Engineer: The starting design is a nanobody against a 3'-5' exonuclease from Megasphaera elsdenii.

Target: MPIGKICLDTETTGLDCFRDEIIELAIISYNGDILFHHRIKPLRRKSWPKASSVNGIYPEDLRNEKTIEYYRKEIQRIFDAADTVIGYNVTFDTDFLRSAHFVLPDIEIDVMEPFAVIYGDYNDYWGDYTWQKLTTCARYYHYDWGNTKAHGALADALATLYCYKKMAAHDHT

Starting nanobody: QVQLVESGGGLVQAGGSLRLSCAASGFRIRFIYAAWYRQAPGKEREWVAAIDFFGRNTKYADSVKGRFTISRDNAKNTVYLQMNSLKPEDTAVYYCYVDRGEDYWGQGTQVTVSA

Predicted complex (target, then binder):
């Protein structure tokens, strides 16, 4: 039986999984098939200017979107069928999903931490490797973003999966 | 040339212990997700334990929690499964699994736990 692996990415109203909310979620299969991709109207937050400046999603963009509760059964079914979730800084995304009361797959695989070691930018002050942006990881593995410079949750999930497969297949010392 | 070789299986009495090893050759496991699965006769292959590439995150099936420990030694290119307090229901062929961008499986090692 194949191992059920998914890759996901979220866009949020901010960085605090207890106060902020998911406003876009993409979940893809290990083969890159879209299992879920929607923008999501938050339940509580009315504005998020700082996050909007980074992710390009404004409150007016979401006025006709459904809430997370509309999608709950569909999303939970995907997580129940999966063994493993892959992401870039995956704990950020899974903390938000757990705060939204989802039960996640047992195994979480992060791409960011091992890539920081592979990339090799050691910070003597902290005694550890500097975390790298997904765009740096994608460039390192020669990922083709196509013609767009704007990256939403789906584009980032696809790039993350590509980087994961390259990292897993490459022989690193 | 890529190979996963399990060893350490055998016959053991209930309550006993075994340590399984999975030695990788033809590639390095350092940045690779690894897991152990098992398959009893007439049953589907089931997940047992998993470990991330740093050894920081380990996860276990409920049936083995507290009894089994997955570990890795990246310098030796090997993944381990320490199995304590073995029960007859642990009898199965145990498979090493890695994700190298595709699924890779070892050939398996038989574990038999007698009552």
């Amino acid at each position: 039986m194949p191992i059920g692996k998914i890759c996901l990415d979220t866009e949020t109203t901010g960085l605090d999984c207890f106060r902020d909310e998911i406003i876009e979620l993409a979940i893809i299969s290990y083969n890159g098939d879209i299992l879920f991709h929607h923008r999501i109207k938050p339940l509580r937050r009315k504005s998020w200017p700082k996050a909007s400046s980074v992710n390009g999603i404004y409150p007016e963009d979401l006025r006709n979107e459904k809430t997370i509760e509309y999608y709950r059964k569909e999303i939970q079914r995907i997580f129940d069928a999966a063994d493993t979730v892959i992401g870039y800084n995956v704990t950020f995304d899974t903390d938000f999903l757990r705060s939204a009361h989802f039960v996640l797959p047992d195994i979480e695989i992060d791409v960011m931490e091992p890539f920081a070691v592979i990339y090799g930018d050691y910070n003597d002050y902290w005694g550890d490797y500097t975390w790298q942006k997904l765009t740096t990881c994608a460039r390192y593995y020669h990922y083709d973003w196509g013609n767009t410079k704007a990256h939403g949750a789906l584009a980032d999930a696809l790039a993350t999966l590509y980087c994961y497969k390259k990292m897993a297949a490459h022989d690193h010392t | 040339q890529v190979q996963l070789v399990e060893s350490g299986g055998g016959l053991v009495q209930a309550g006993g212990s075994l340590r399984l090893s999975c030695a990788a050759s033809g590639f390095r496991i350092r940045f690779i997700y690894a897991a152990w699965y098992r398959q009893a006769p007439g049953k589907e292959r089931e997940w047992v334990a998993a470990i991330d590439f740093f050894g920081r995150n380990t996860k276990y099936a409920d049936s083995v929690k507290g009894r089994f420990t997955i570990s890795r030694d990246n310098a030796k290119n090997t993944v381990y499964l320490q199995m304590n307090s073995l029960k007859p229901e642990d009898t199965a062929v145990y498979y090493c699994y890695v994700d190298r961008g595709e699924d890779y499986w070892g050939q398996g090692t038989q574990v038999t736990v007698s009552a």

How does it sit?

Analyst: All structures and binding changes here come from computer prediction, with no lab measurement. Numbering is sequential along each chain, without an antibody scheme. The binder's CDR1 and CDR2 cover a helical patch around target P114 and V117, while its Y33 and W47 rest on strand residue I107. CDR3 reaches target K5 and Y164, and framework side chains cover target I3.

Engineer: Take R30->P, R100->T and E102->L. The binder's R30 grazes target V117, R100 hydrogen-bonds to the target's A169 backbone, and E102 brushes target Y30. What happens?

Analyst: The variant ranks lower than its parent, the starting design. It has no reliable pose, so contacts cannot explain the drop.

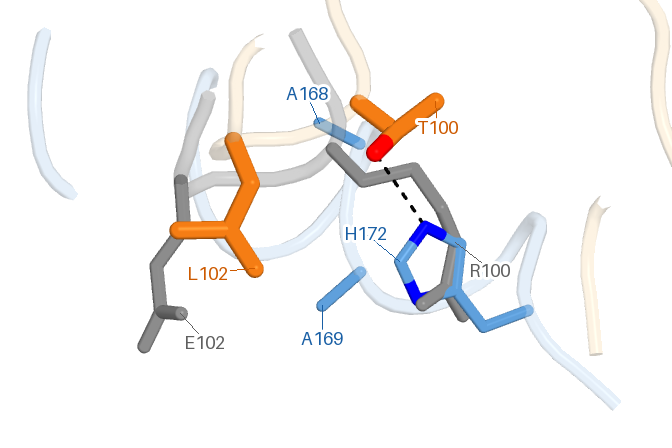
R100->T and E102->L near target A168, A169 and H172, with old side chains gray, new ones orange and target residues blue. Here and below, any dashes link polar atoms that lie close in one sampled model; the text counts only contacts that most of the models share.

Engineer: What about Y33->V, G55->N and R100->T? Y33 lies against target I107 and I109, G55 has no stable partner, and R100 holds that backbone bond.

Analyst: This also ranks lower, with an uncertain placement. Two side chains at the interface shrink, but I cannot single out either.

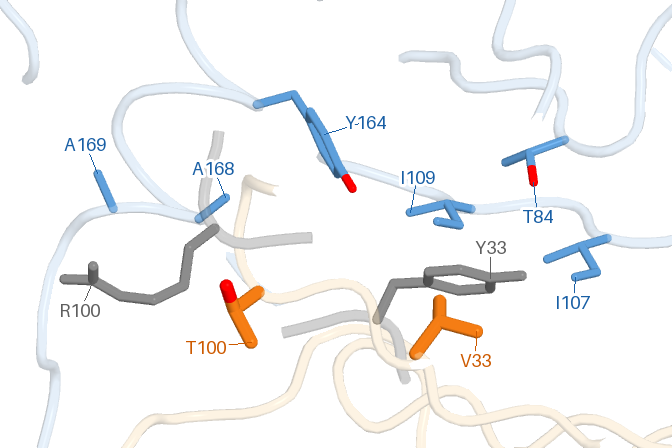
Y33->V and R100->T with target I107, I109, Y164 and A169.

Engineer: Suppose Y33->V and R100->T come with I32->L instead, where I32 rests on target A168?

Analyst: That ranks far lower, again without a trustworthy pose. All three variants share R100->T, but it never comes alone, so its role is unresolved.

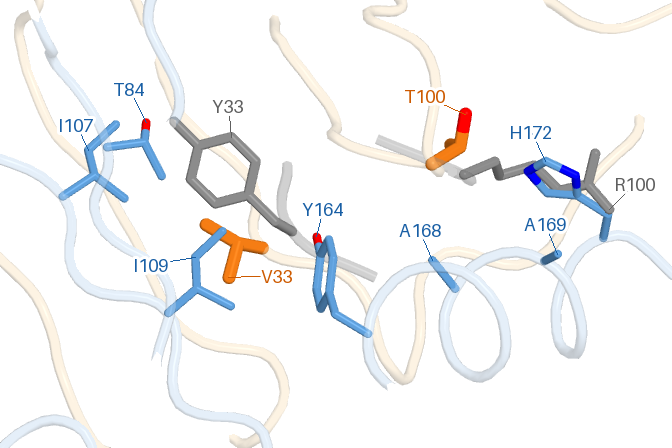
Y33->V and R100->T among target I107, I109, A168 and A169.

Engineer: And R28->T with G55->N? R28 leans on target D171, while G55 touches nothing consistently.

Analyst: The pair ranks far lower, and the binder has no clear placement. Losing a long side chain or a flexible glycine could matter, but no contacts settle it.

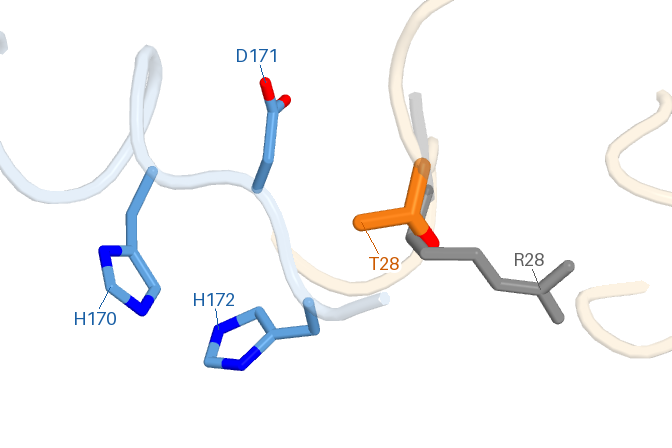
R28->T beside target H170, D171 and H172.

Engineer: How do F31->H, F53->N and D103->N fare? F31 covers target P114, V117, I118 and H172. F53 meets target P114, and D103 forms a salt bridge with target K5.

Analyst: They rank far lower, with no dependable pose. Putting polar groups over a hydrophobic patch while removing a charge pair is plausibly costly.

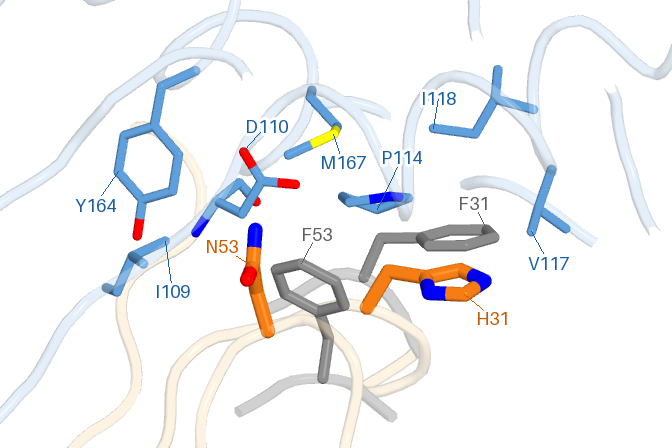
F31->H and F53->N, laid onto the parent's pose, near target P114, V117 and I118.

Engineer: Consider F31->L, Y33->K and R100->D. These residues touch the target's P114 patch, its I107 and I109, and its A169 backbone, respectively.

Analyst: This variant ranks far lower, so the starting design remains the parent. The pose is unresolved, though a lysine would probably sit poorly against two isoleucines.

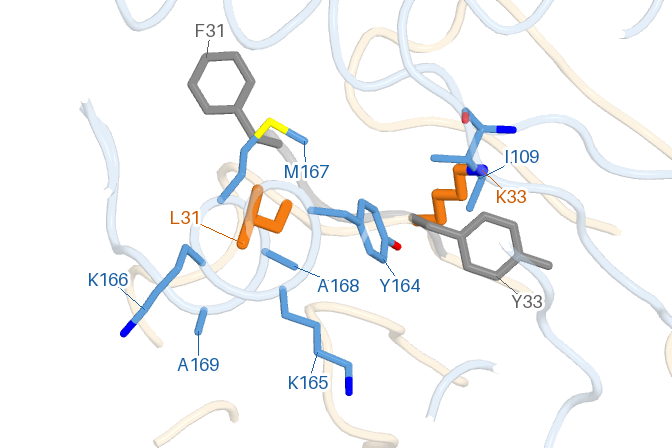
F31->L and Y33->K, laid onto the parent's pose, with target I109, Y164 and M167.

Engineer: What about R30->P, I32->L and F54->L? R30 skims target V117, I32 rests on target A168, and F54 spans target E113, P114 and V117.

Analyst: It ranks higher and becomes the parent. P30 has no steady partner, L32 keeps target A168, and L54 keeps only V117. The binder's R56 switches its salt bridge from target E113 to D128. The contacts don't explain the gain, though proline may stiffen CDR1 usefully.

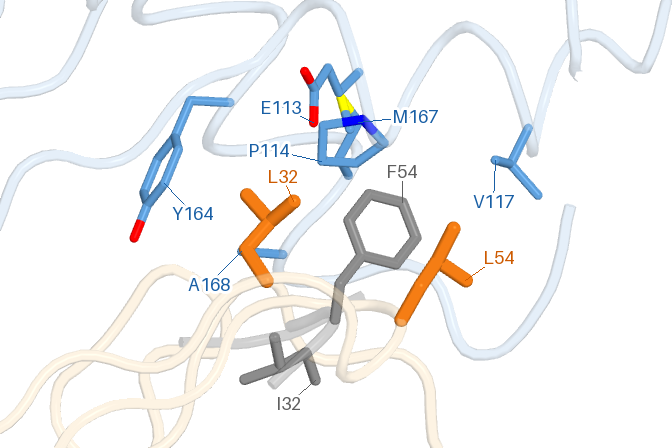
F54->L and I32->L with target E113, P114, V117 and A168.

Engineer: From there, take P30->S, F53->R and R56->G. P30 is free of the target, F53 sits on target P114, and R56 pairs with target D128.

Analyst: The result ranks far lower and lacks a credible pose. It puts a charge at a hydrophobic contact and removes a salt bridge, either of which could hurt.

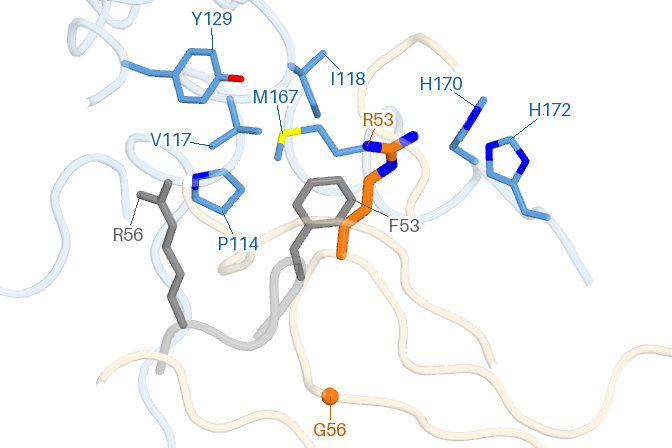
F53->R and R56->G near target P114, V117 and Y129.

Engineer: And Y33->V with L54->F? Y33 covers target I107 and I109, and L54 touches target V117.

Analyst: This ranks higher and is carried forward. The pose shifts: V33 keeps both isoleucines, F54 meets target E113, and the backbones of binder R28 and I29 hydrogen-bond to target D171. A smaller hydrophobic residue may let the binder settle differently. Y33->V also appears in two lower-ranked variants, so its companions seem to matter.

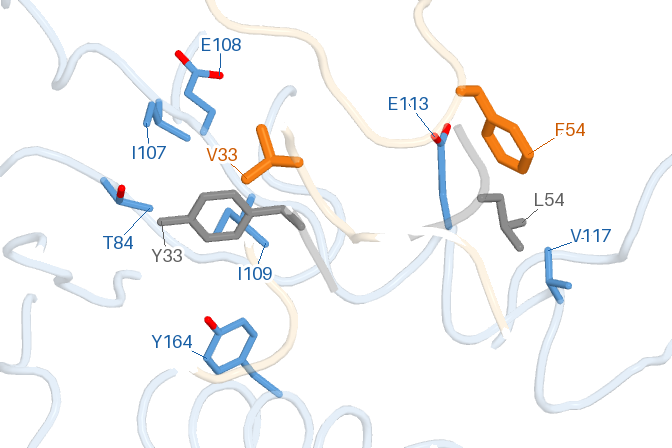
Y33->V and L54->F with target I107, I109, E113 and V117.

Engineer: What do I29->S, R100->T and E102->L do? I29 rests on target I118 and bonds to D171 through its backbone. R100 now forms a salt bridge with target D171, and E102 grazes target K5.

Analyst: Together they rank higher, giving a new parent. S29 and T100 only brush target M167 and A168, but L102 settles on A168, and binder F53 gains target V117. Hydrophobic packing may outweigh the lost salt bridge, although none of the three is isolated.

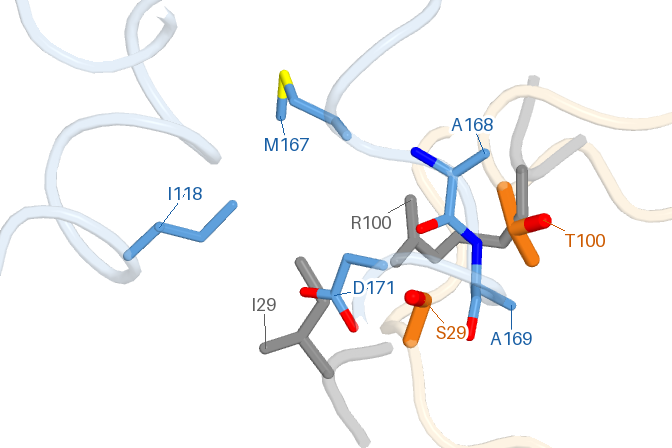
I29->S and R100->T near target I118, M167, A168 and D171.

Engineer: How about R28->T, G55->N and N57->K? R28 now lies against target H172 and hydrogen-bonds to it. The other two have no regular contacts.

Analyst: It ranks about the same, so the parent stays. T28 hydrogen-bonds to target D171, while N55 and K57 skim target E113 and T91. Binder F54 and K59 gain contacts, but F53 and R56 lose theirs, so the changes may cancel.

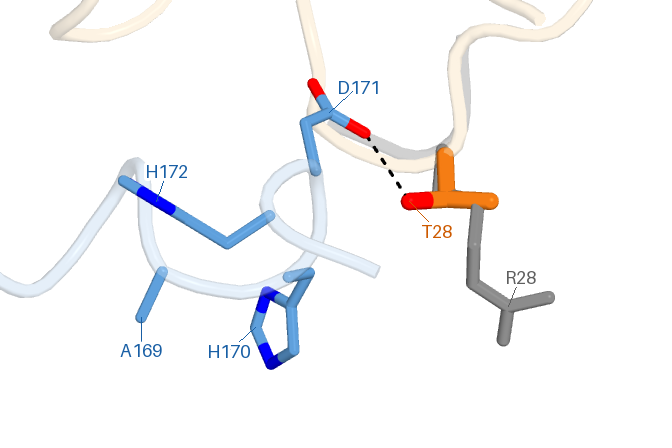
R28->T with target A169, D171 and H172.

Engineer: Suppose R28->T, at that H172 contact, comes with G101->A and L102->A? G101 lightly touches target Y30, Y164 and A168, and L102 rests on A168.

Analyst: That ranks level with the parent and is not kept. T28 again bonds to target D171. A102 only grazes target Y164, but A101 fits against Y164, M167 and A168, perhaps replacing the leucine's packing.

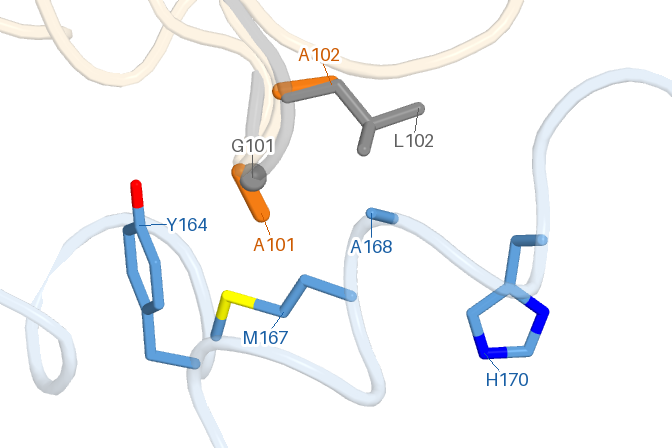
G101->A and L102->A beside target Y164, M167 and A168.

Engineer: And F53->D with F54->Y? F53 covers target P114 and V117, and F54 covers target E113 and V117.

Analyst: The variant ranks lower. D53 scarcely reaches target P114, Y54 keeps only V117, and binder R56 loses its salt bridge to target E113. Aspartate probably suits neither the hydrophobic patch nor the nearby glutamate.

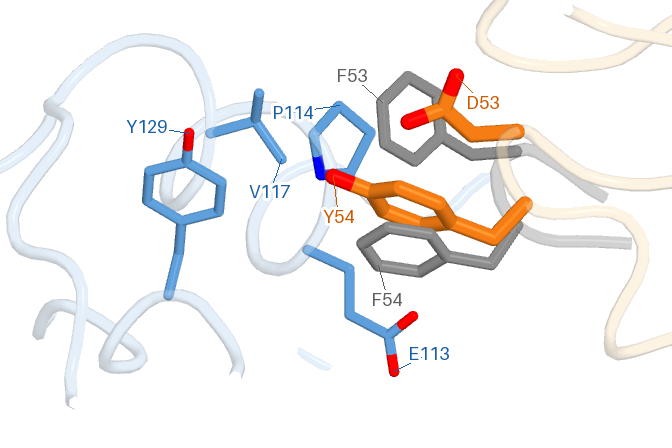
F54->Y and F53->D with target E113, P114 and V117.

Engineer: What of S29->K, F53->Y and T100->A? S29 and T100 brush target M167 and A168, while F53 lies on target P114 and V117.

Analyst: Those rank lower. K29 reaches target H170 and D171, and A100 makes only glancing contact. Y53 keeps target P114 but loses V117, and binder L102 leaves target A168. The thinner hydrophobic packing may explain it.

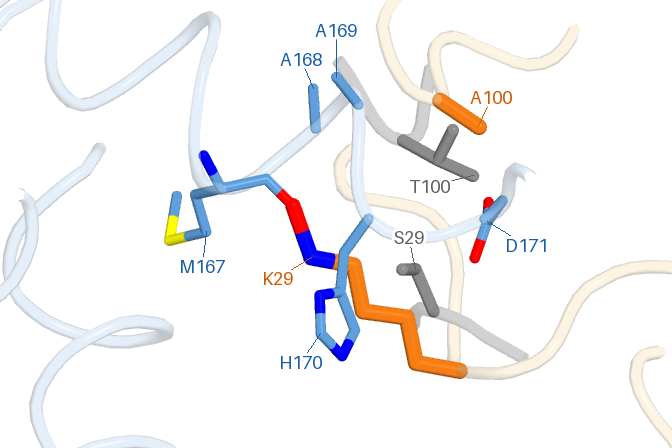
S29->K and T100->A near target M167, A168, H170 and D171.

Engineer: Take L32->I, T100->L and L102->E. L32 now nestles among target I109, P114, Y164 and M167. T100 skims target M167 and A168, and L102 rests on A168.

Analyst: This one ranks far lower. I32 retains only target M167, L100 brushes the target around D171, and E102 just grazes target K5. Isoleucine branches closer to the backbone and may not fill leucine's pocket, but the lost packing at position 102 could matter too.

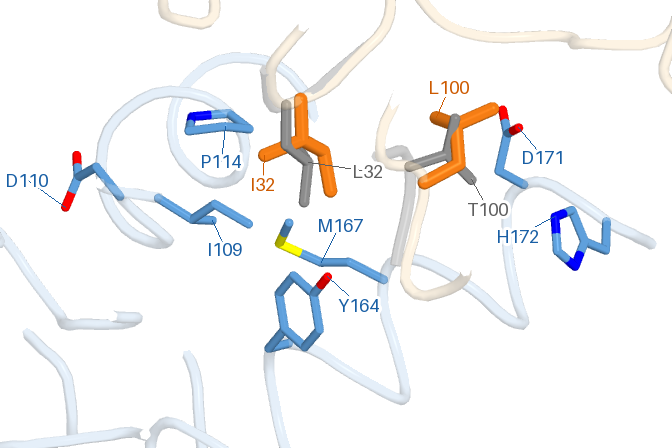
L32->I and T100->L with target I109, P114, Y164, M167 and D171.

Engineer: How do T100->D and G101->S fare? Both old residues touch the target only lightly, around A168.

Analyst: They rank lower despite new hydrogen bonds, from D100 to target H172 and from S101 to target Y30 and Y164. D100 sits close to the like-charged target D171, while binder F53 and L102 lose target V117 and A168. Repulsion and lost packing likely outweigh those bonds.

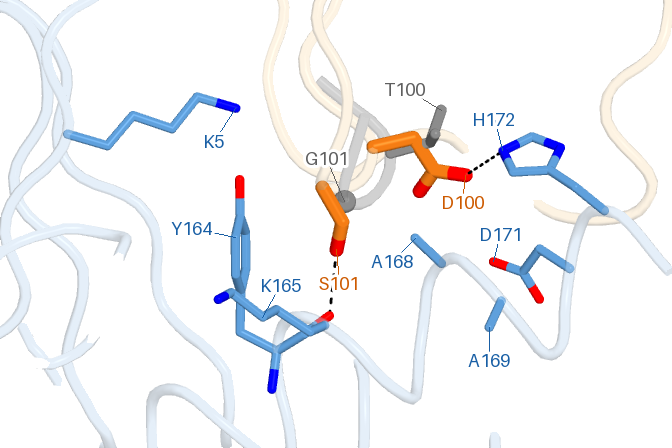
G101->S and T100->D near target Y164, A168, D171 and H172.

Engineer: And F53->I with D99->Q? F53 covers target P114 and V117. D99 forms a salt bridge with target K5, lies against I109 and Y164, and hydrogen-bonds to Y164.

Analyst: The pair ranks far lower. I53 keeps only target P114. Q99 still touches target K5 and bonds to Y164, but the salt bridge is gone, and binder L32 and L102 lose packing. The missing charge is a plausible cause, though position 53 changes too.

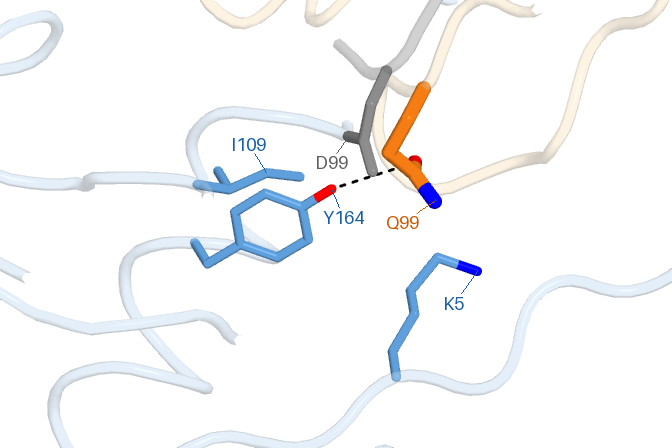
D99->Q with target K5, I109 and Y164.

Engineer: Which design comes out best overall?

Analyst: The one carrying I29->S, R30->P, I32->L, Y33->V, R100->T and E102->L, with F54 restored. It ranks far higher than the start and has a confidently predicted interface.

Final nanobody: QVQLVESGGGLVQAGGSLRLSCAASGFRSPFLVAAWYRQAPGKEREWVAAIDFFGRNTKYADSVKGRFTISRDNAKNTVYLQMNSLKPEDTAVYYCYVDTGLDYWGQGTQVTVSA

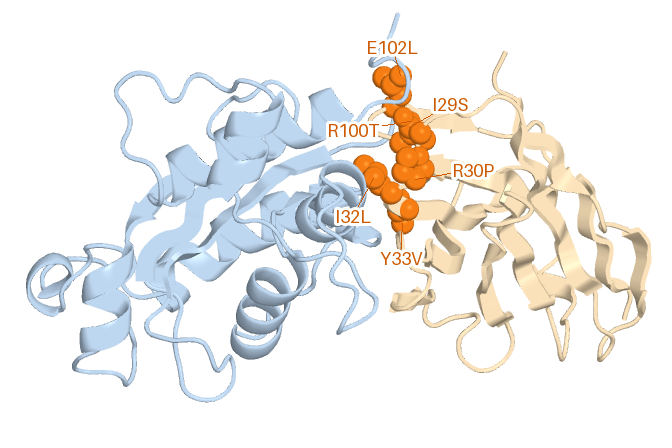
The whole final complex, with the target pale blue, the binder pale orange and side chains that differ from the start as orange spheres.

Engineer: So what does this target want from a binder?

Analyst: The predictions favor a hydrophobic center, though mutations always come in groups, so single-position preferences are inferences. Binder position 32 suits leucine, among target I109, P114, Y164 and M167. Position 33 suits valine over target I107 and I109, and 53 and 54 suit phenylalanines around target V117. Target A168 seems to want nonpolar cover from leucine at 102 or alanine at 101, while binder Y97 and W105 cover target I3.

Around that center, the predictions favor paired charges: binder D99 and D103 with target K5, R56 with target E113, and K59 with target E108. Position 28 accepts arginine or threonine in the final pose. They disfavor replacing F53, neutralizing D99, placing an acid at 100 beside target D171, and trading hydrophobic packing for extra hydrogen bonds.